# Fitting a nanobody to a Stenotrophomonas response regulator

The nanobody covers a largely helical surface on its target, a two-component system response regulator from Stenotrophomonas. Nonpolar side chains fill the middle of this surface, with acidic residues and an arginine around them.

Target sequence: MSTPIRVLLVEDQEDLRELLADVIQGAGAEVRTAETANAAMALLREGYRCDVLFSDIHMPGTLSGADLASYVQRTLPEATVILASGHPRFQLAPLPAGTLFLQKPFRLNQFMELIQPRA

Starting nanobody: QVQLVESGGGLVQPGGSLRLSCAASGSTLDNYLVGWYRQAPGEQRESVASMFRDVPIYYADSVKGRFTISRDNAKNTVALQMNSLKPEDTAVYYCHAERYSRSEYPDYWGQGTQVTVSS

In silico complex, binder last:
Amino acid sequence: MSTPIRVLLVEDQEDLRELLADVIQGAGAEVRTAETANAAMALLREGYRCDVLFSDIHMPGTLSGADLASYVQRTLPEATVILASGHPRFQLAPLPAGTLFLQKPFRLNQFMELIQPRA
Amino acid sequence: QVQLVESGGGLVQPGGSLRLSCAASGSTLDNYLVGWYRQAPGEQRESVASMFRDVPIYYADSVKGRFTISRDNAKNTVALQMNSLKPEDTAVYYCHAERYSRSEYPDYWGQGTQVTVSS
């Protein structure tokens, strides 16, 4: 029996976080949200396991989405890691190897194409 | 099936204002992510503003503080109030609506309305 994919959604803008969480749940996936990278890191260290991490790169707090990406890639190597920013990729510091990038603003089908588990 | 029709474009002097309107038919926009895009000659189409239900979720940096997206659910319309217009705002403006569903992500575009800001 298949289980729903589990998405950790890290987004500090409340309205966008709620919209994306609704979209993920509507697709039949399980979603857990966090407002900051620090909160998301705490969940991961307490044993939460995800199939997909979706995170903004820059958020309030001491940790970034890149810190989350590095942690997840080490501890959950099968997980898909997606980082998002309002800036184009070439203006950003190098992202951890193997991460996917999505520039804001994005369309809902762009978002879900990355979330869906596909080869 | 949704049809979108824009109106309100035109010629205006720098510093002026315009209000664009987008009338929807075929379905209500209640559960749609709605927004405005624009495209100037030789440039890629860019997102200008978007909202979900009654909440704006995005404004392009170049229009923040000058443009306001809104909707009127009774009339099934989406509007873009454009104040303090600049020559750089000259473009064809498109209304856009998309909805997330379990198996499909339909999206719809209007035909576009020209906005020209010139002395």

At the outset, binder Leu33 in CDR1 rests on target Leu19 and Leu108. CDR2 meets target Gln13, Asp15, Leu19 and Pro105, while CDR3 reaches from target Val23, Gly26 and Ala27 across to Arg107, Leu108, Asn109 and Met112.

All structures and outcomes here come from computation, and none has been measured. Each trial mutates the parent, meaning the best nanobody so far, and is judged against it.

## Trial 1: p.His96Asn/p.Arg102Ser/p.Asp107Pro

The variant p.His96Asn/p.Arg102Ser/p.Asp107Pro ranks far lower than the parent. Binder Asp107 originally forms a salt bridge with target Arg107, whereas binder His96 and Arg102 only graze the surface. Proline removes that charge and constrains the backbone, making it the likeliest cause, although the variant has no reliable pose to inspect.

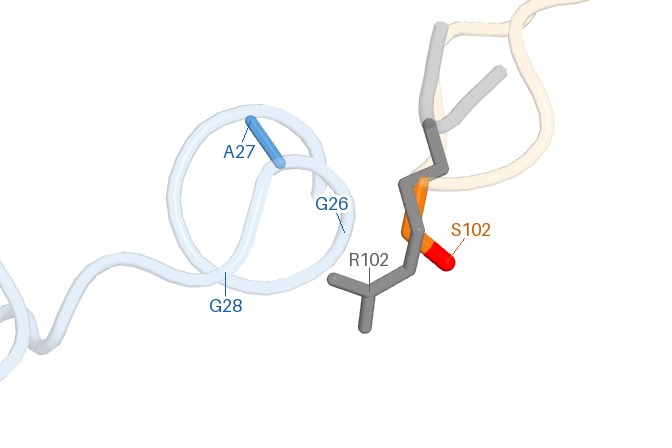
The p.Arg102Ser site, with the old side chain gray, the new one orange, and target Gly26, Ala27 and Gly28 blue. These views use one predicted model apiece and draw its polar contacts as dashes; a bond that most other predictions lack is treated as absent in the text.

## Trial 2: p.Ile57Glu/p.Tyr58His

With p.Ile57Glu/p.Tyr58His, the modelled interface deteriorates sharply. In the parent, binder Ile57 makes a backbone hydrogen bond to target Gln13, and binder Tyr58 lies against target Pro105. The variant cannot be placed confidently. Glutamate may be repelled by nearby target Asp15, and histidine offers the proline a smaller ring.

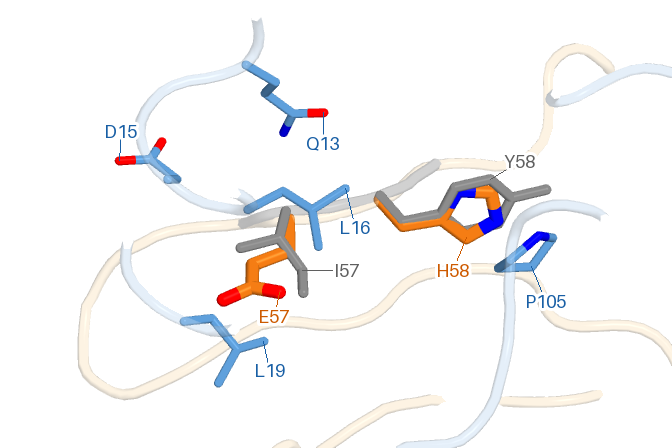
Mutations p.Ile57Glu/p.Tyr58His overlaid on the parent pose, near target Gln13, Asp15 and Pro105.

## Trial 3: p.Tyr58Ile/p.Arg102Tyr

The predicted effect of p.Tyr58Ile/p.Arg102Tyr is strongly negative. Isoleucine removes the flat ring covering target Pro105, while tyrosine replaces an arginine that skims target Gly26 to Gly28. Aromatic rings stack well on proline, so that loss may matter, but no dependable pose confirms it.

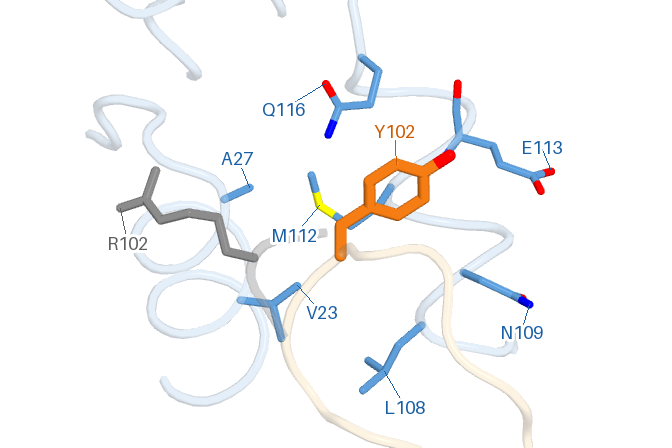
Mutation p.Arg102Tyr overlaid on the parent pose, near target Val23, Ala27 and Met112.

## Trial 4: p.Phe52Gly/p.Tyr58Leu

The pair p.Phe52Gly/p.Tyr58Leu is expected to reduce affinity greatly. Glycine deletes the side chain resting on target Leu19, and leucine replaces the ring beside target Pro105. Losing two aromatic contacts together plausibly explains why no convincing complex emerges.

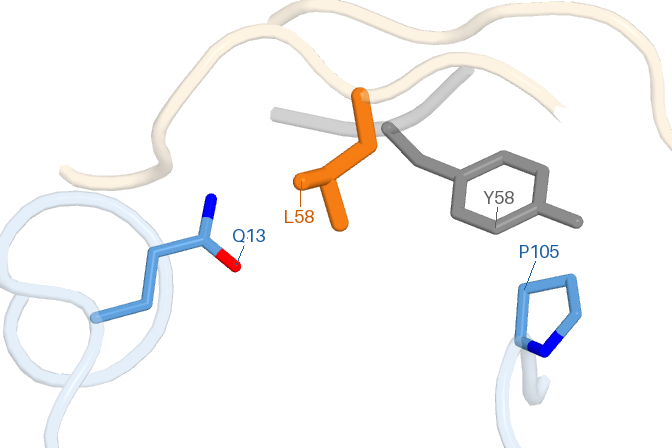
Mutation p.Tyr58Leu overlaid on the parent pose, near target Gln13 and Pro105.

## Trial 5: p.Phe52Tyr/p.Ile57Leu/p.Tyr100Ile

A nanobody carrying p.Phe52Tyr/p.Ile57Leu/p.Tyr100Ile is predicted to bind far worse, and its placement is uncertain. The two CDR2 changes, beside target Leu19 and Gln13, are chemically modest. Binder Tyr100, however, spans target Val23, Gly26, Ala27 and Met112, a patch that the shorter, branched isoleucine probably cannot cover.

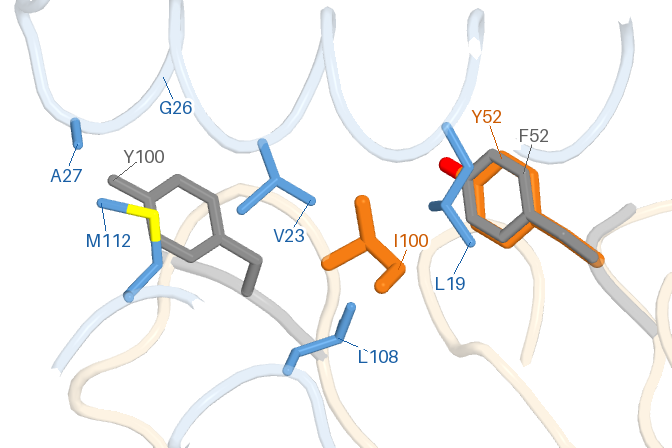
Mutations p.Phe52Tyr/p.Tyr100Ile overlaid on the parent pose, near target Leu19, Val23 and Met112.

## Trial 6: p.Arg53Lys/p.Ile57Phe/p.Tyr100Thr

The combination p.Arg53Lys/p.Ile57Phe/p.Tyr100Thr ranks much lower and gives no trustworthy pose. Lysine preserves the positive charge near target Asp22, but phenylalanine adds bulk by target Gln13, and threonine leaves a small polar group facing target Val23 and Met112. Either of the latter changes could be responsible.

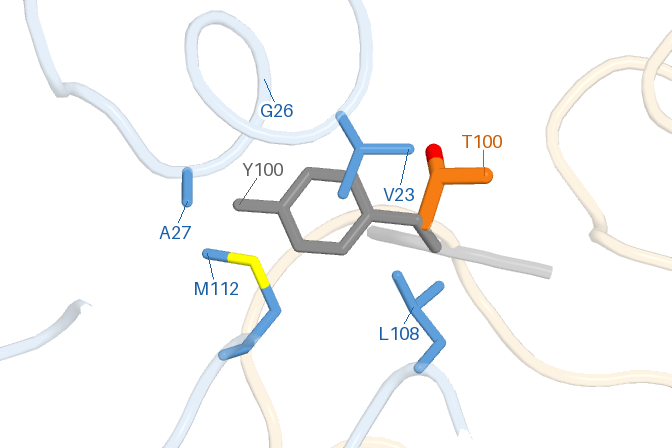
The p.Tyr100Thr site with target Val23, Gly26, Ala27 and Met112.

## Trial 7: p.Glu98Arg/p.Tyr100Met

For p.Glu98Arg/p.Tyr100Met, the predicted effect is severely negative. Binder Glu98 normally lies against target Arg107 and accepts a hydrogen bond from the backbone of target Leu108. Arginine would forfeit that acceptor and bring like charges together, while methionine removes the ring over target Val23. Without a credible pose, these explanations remain inferences.

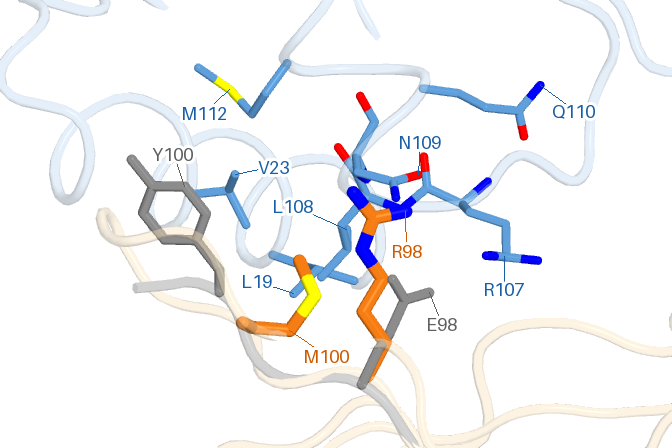
Mutations p.Glu98Arg/p.Tyr100Met overlaid on the parent pose, near target Val23, Arg107 and Leu108.

## Trial 8: p.Phe52Tyr/p.Val55Thr

The pair p.Phe52Tyr/p.Val55Thr is expected to enhance affinity. Binder Tyr52 keeps the contact with target Leu19 and adds packing and a hydrogen bond to target Asp22. Binder Thr55 touches target Asp15, as valine does. Each mutation introduces a hydroxyl with little change in shape, which probably suits this acidic helix. Both carry forward, and Tyr52 now seems an unlikely culprit in trial 5.

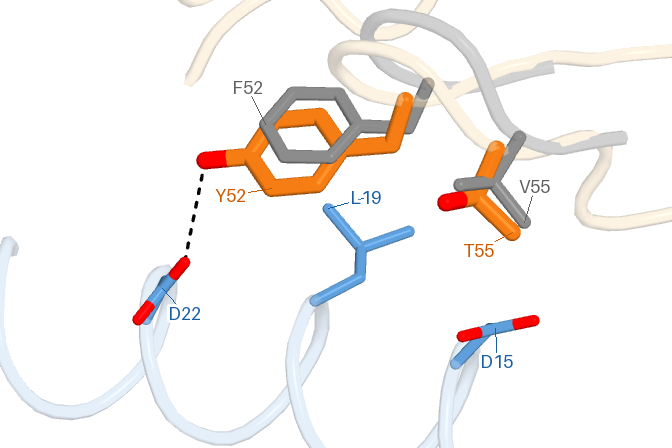
The p.Phe52Tyr/p.Val55Thr sites with target Asp15, Leu19 and Asp22.

## Trial 9: p.Glu98Tyr/p.Asp107Gln

With p.Glu98Tyr/p.Asp107Gln, the nanobody is predicted to bind much worse. Both carboxylates beside target Arg107 disappear, one supplying a salt bridge and the other a hydrogen bond to the backbone of target Leu108. No reliable pose remains, suggesting that this region needs negative charge from the binder.

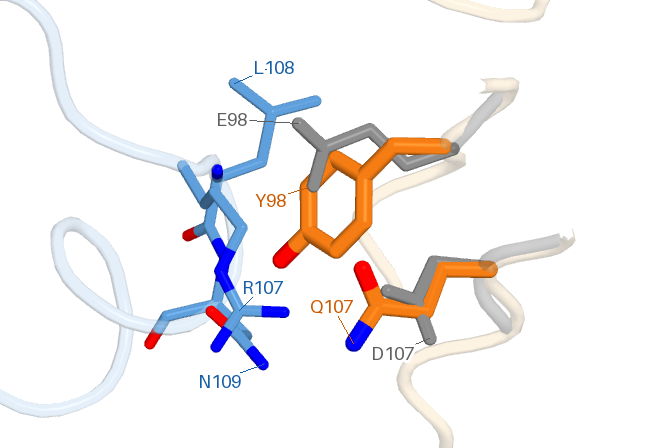
Mutations p.Glu98Tyr/p.Asp107Gln overlaid on the parent pose, near target Arg107, Leu108 and Asn109.

## Trial 10: p.Arg99His/p.Ser103Pro

After p.Arg99His/p.Ser103Pro, the modelled interface deteriorates greatly and the pose becomes uncertain. The original residues only brush target Leu108 and Arg118, respectively, so direct contacts do not explain the result. A change in CDR3 shape is one possibility.

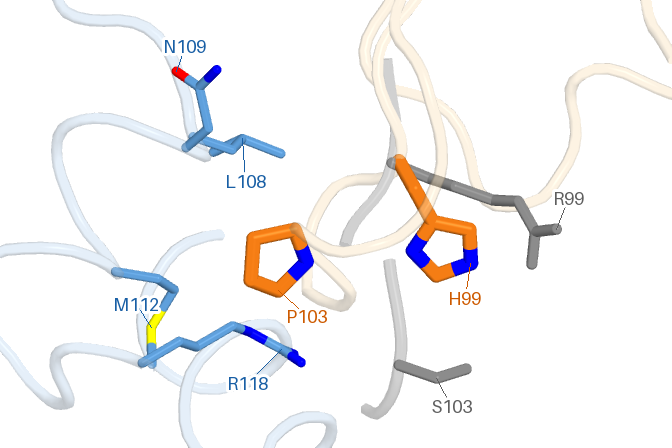
Mutations p.Arg99His/p.Ser103Pro overlaid on the parent pose, near target Leu108 and Arg118.

## Trial 11: p.Leu33Met/p.Thr55Ile

The variant p.Leu33Met/p.Thr55Ile ranks lower. Binder Leu33 bridges target Leu19 and Leu108, but methionine retains only the latter contact. Binder Ile55 still meets target Asp15, though without a hydroxyl, and binder Tyr52 loses its hydrogen bond to target Asp22. Reduced packing and poorer polar pairing may both contribute.

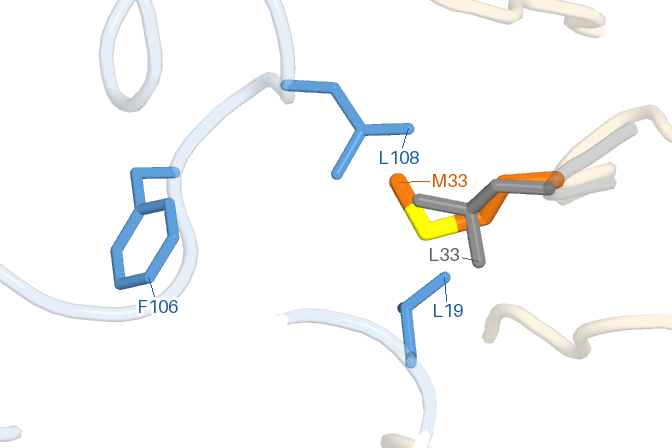
The p.Leu33Met site with target Leu19, Phe106 and Leu108.

## Trial 12: p.Pro56Leu/p.Glu98Asn

Introducing p.Pro56Leu/p.Glu98Asn is expected to reduce affinity. The nanobody adopts a different pose. Whereas binder Pro56 grazes target Asp15, the new leucine sits among target Leu16, Leu19, Leu20, Phe106 and Leu108. Binder Asn98 loses the glutamate's hold on target Arg107 and Leu108, and the added nonpolar packing apparently fails to compensate.

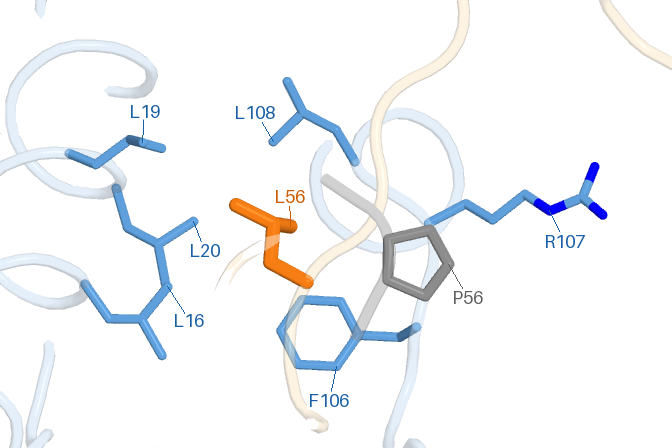
Mutation p.Pro56Leu, with the parent overlaid on the new pose, near target Leu16, Leu19, Leu20 and Phe106.

## Trial 13: p.Asp54Arg/p.Ile57Leu

With p.Asp54Arg/p.Ile57Leu, the modelled interface improves. Binder Leu57 packs against target Gln13 and Leu16, replacing isoleucine's backbone hydrogen bond to Gln13 and contact with target Asp15. Binder Arg54 lightly touches Asp15, whereas the aspartate has no steady partner.

Their neighbours also gain: binder Arg53 forms a salt bridge with target Glu18, and target Asp15 receives packing from binder Tyr52 and a backbone hydrogen bond from binder Thr55. Reversing the charge may help CDR2 settle against the acidic helix, although the two mutations are not separated. Both enter the parent.

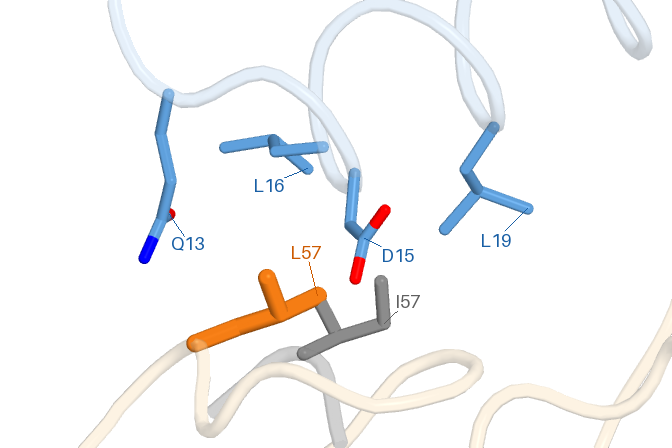
The p.Ile57Leu site with target Gln13, Asp15 and Leu16.

## Trial 14: p.Glu98Trp/p.Tyr105Thr

The predicted effect of p.Glu98Trp/p.Tyr105Thr is strongly negative, leaving no convincing pose. In this parent, binder Glu98 forms both a salt bridge with target Arg107 and a hydrogen bond to the backbone of target Leu108. Tryptophan's side chain can reproduce neither. Threonine is probably also too small to replace binder Tyr105 across target Leu108, Asn109 and Met112.

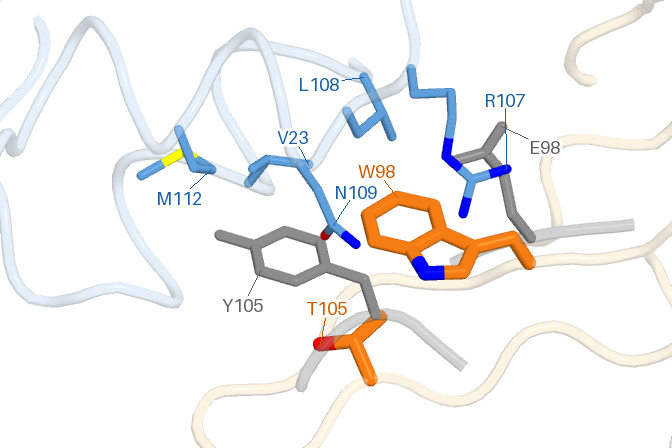
The p.Glu98Trp/p.Tyr105Thr sites with target Arg107, Leu108, Asn109 and Met112.

## Trial 15: p.Tyr52Asn/p.Leu57Tyr

The variant p.Tyr52Asn/p.Leu57Tyr is predicted to bind far worse. Asparagine removes the ring lying on target Asp15 and Leu19, while tyrosine may crowd the space that leucine fills beside target Gln13 and Leu16. The complex is too uncertain to distinguish these explanations.

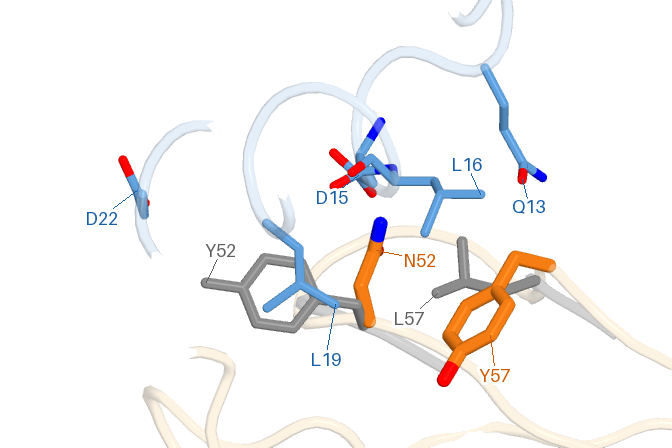
Mutations p.Tyr52Asn/p.Leu57Tyr overlaid on the parent pose, near target Gln13, Asp15, Leu16 and Leu19.

## Trial 16: p.Tyr100Phe/p.Arg102Gly/p.Ser103Arg

The combination p.Tyr100Phe/p.Arg102Gly/p.Ser103Arg ranks higher. Binder Phe100 gives up tyrosine's hydrogen bond to the backbone of target Gly26 and lies against target Leu19, Asp22, Val23 and Leu108. Losing the hydroxyl may free the ring to occupy the nonpolar centre.

Binder Gly102 skims target Gly26 and Ala27, where arginine has no lasting contact in this parent. Binder Arg103 reaches further than serine, packing against target Ala27 and the like-charged Arg118 and hydrogen bonding to the backbone of target Gln116. Binder Thr55 loses its packing on target Asp15. All three mutations carry forward, with their individual contributions unresolved.

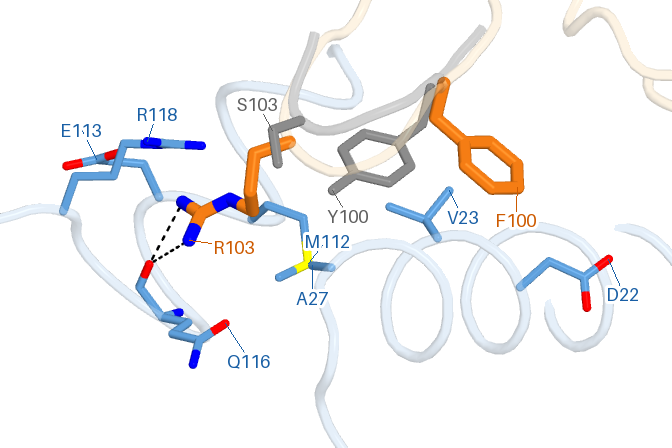
The p.Tyr100Phe/p.Ser103Arg sites with target Val23, Ala27, Gln116 and Arg118.

## Trial 17: p.Phe100Tyr/p.Arg103Pro

Under p.Phe100Tyr/p.Arg103Pro, the modelled interface deteriorates. Binder Tyr100 returns to target Val23, Gly26 and Ala27 and recovers its hydrogen bond, while binder Pro103 makes no steady contact. Binder Leu57 regains packing on target Gln13. The result suggests that Phe100, Arg103 or both contribute to the preceding gain, though proline may impose its own cost.

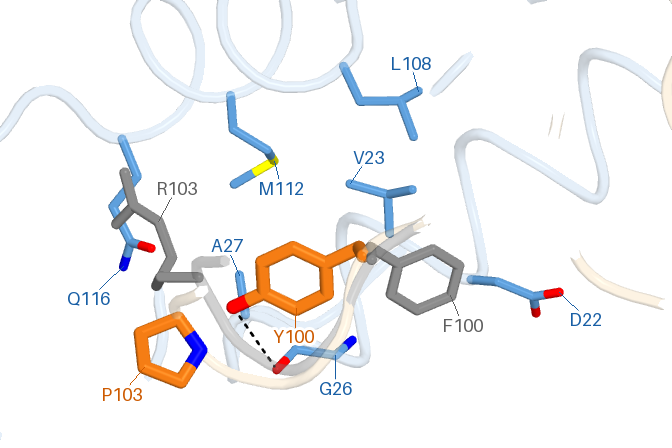
The p.Phe100Tyr/p.Arg103Pro sites with target Val23, Gly26, Ala27 and Gln116.

## Trial 18: p.Thr55Ser/p.Pro106Ser

The predicted effect of p.Thr55Ser/p.Pro106Ser is positive. Binder Ser55 keeps threonine's hydrogen bonding to target Asp15 and adds packing there. Binder position 106 has no steady contact before or after, but CDR3 shifts: Phe100 trades target Asp22 for Asn109 and Met112, while binder Arg103 and Tyr105 lose packing on target Arg118 and Met112, respectively. A closer fit at Asp15 or a less constrained loop could explain the gain. Both mutations are kept.

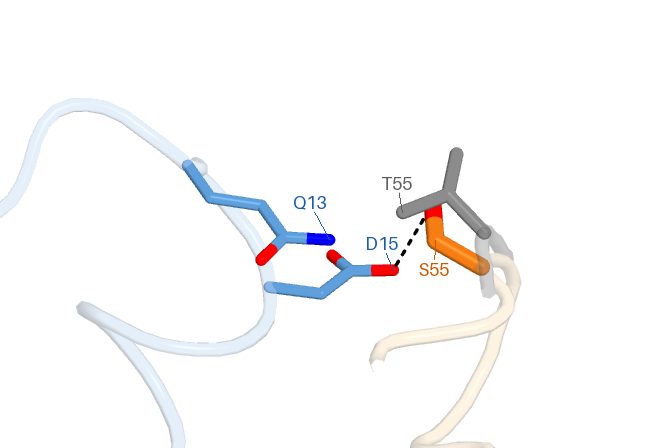
The p.Thr55Ser site with target Gln13 and Asp15.

## Trial 19: p.Tyr52Trp/p.Ser55Thr

With p.Tyr52Trp/p.Ser55Thr, predicted affinity is essentially unchanged. Tryptophan covers target Asp15 and Leu19 as tyrosine does. Threonine retains packing and side-chain hydrogen bonding to Asp15 but loses the backbone bond, and binder Pro56 loses its backbone bond to target Gln13. These conservative changes seem tolerated together, and the parent stays.

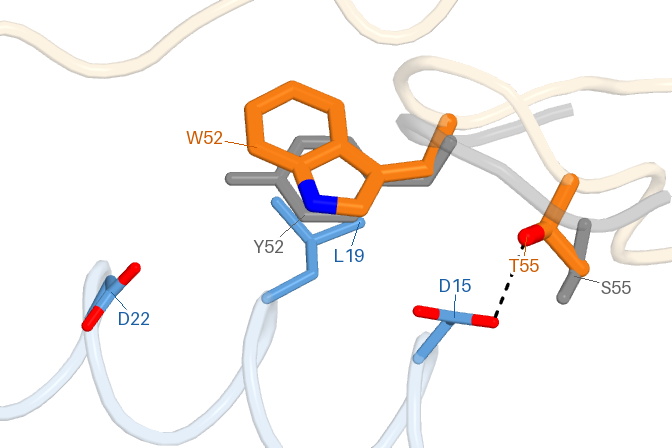
The p.Tyr52Trp/p.Ser55Thr sites with target Asp15, Leu19 and Asp22.

## What this target wants from a binder

The best design comes from trial 18 and ranks far higher than the start, with a confidently predicted interface. It carries p.Phe52Tyr/p.Asp54Arg/p.Val55Ser/p.Ile57Leu/p.Tyr100Phe/p.Arg102Gly/p.Ser103Arg/p.Pro106Ser.

Final nanobody: QVQLVESGGGLVQPGGSLRLSCAASGSTLDNYLVGWYRQAPGEQRESVASMYRRSPLYYADSVKGRFTISRDNAKNTVALQMNSLKPEDTAVYYCHAERFSGREYSDYWGQGTQVTVSS

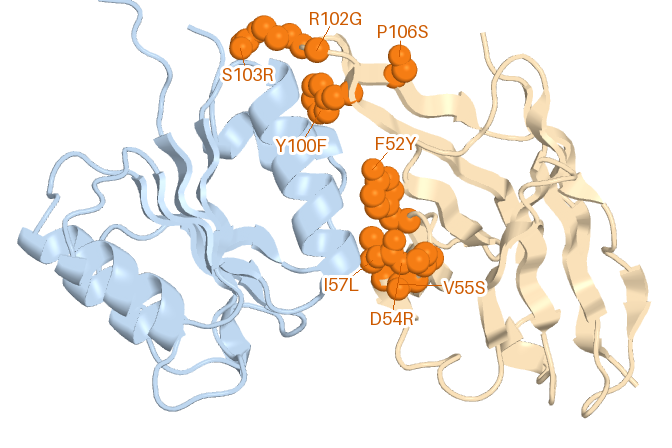
The final complex, with the target pale blue, the binder pale orange and side chains that differ from the start as orange spheres.

Along the acidic helix, the predictions favor positive charge and a small hydroxyl side chain. In the final model, binder Arg53 pairs with target Glu18 and Asp22, binder Arg54 pairs with target Glu14 and Asp15, and binder Ser55 hydrogen bonds to Asp15. At target Arg107 the preference reverses: binder Glu98 and Asp107 supply salt bridges, and every variant replacing either ranks lower.

Over the nonpolar surface, from target Leu16, Leu19 and Val23 to Pro105, Leu108 and Met112, the predictions favor leucine at binder positions 33 and 57 and aromatic rings at 52, 58, 100 and 105. Because the mutations come in groups, these preferences are inferred from recurring patterns and modelled contacts. The changes to avoid are those that accompany predicted losses: replacing the rings with smaller or nonaromatic side chains, removing the acids facing target Arg107, placing an acidic or aromatic residue at binder position 57, and introducing proline at binder position 103 or 107.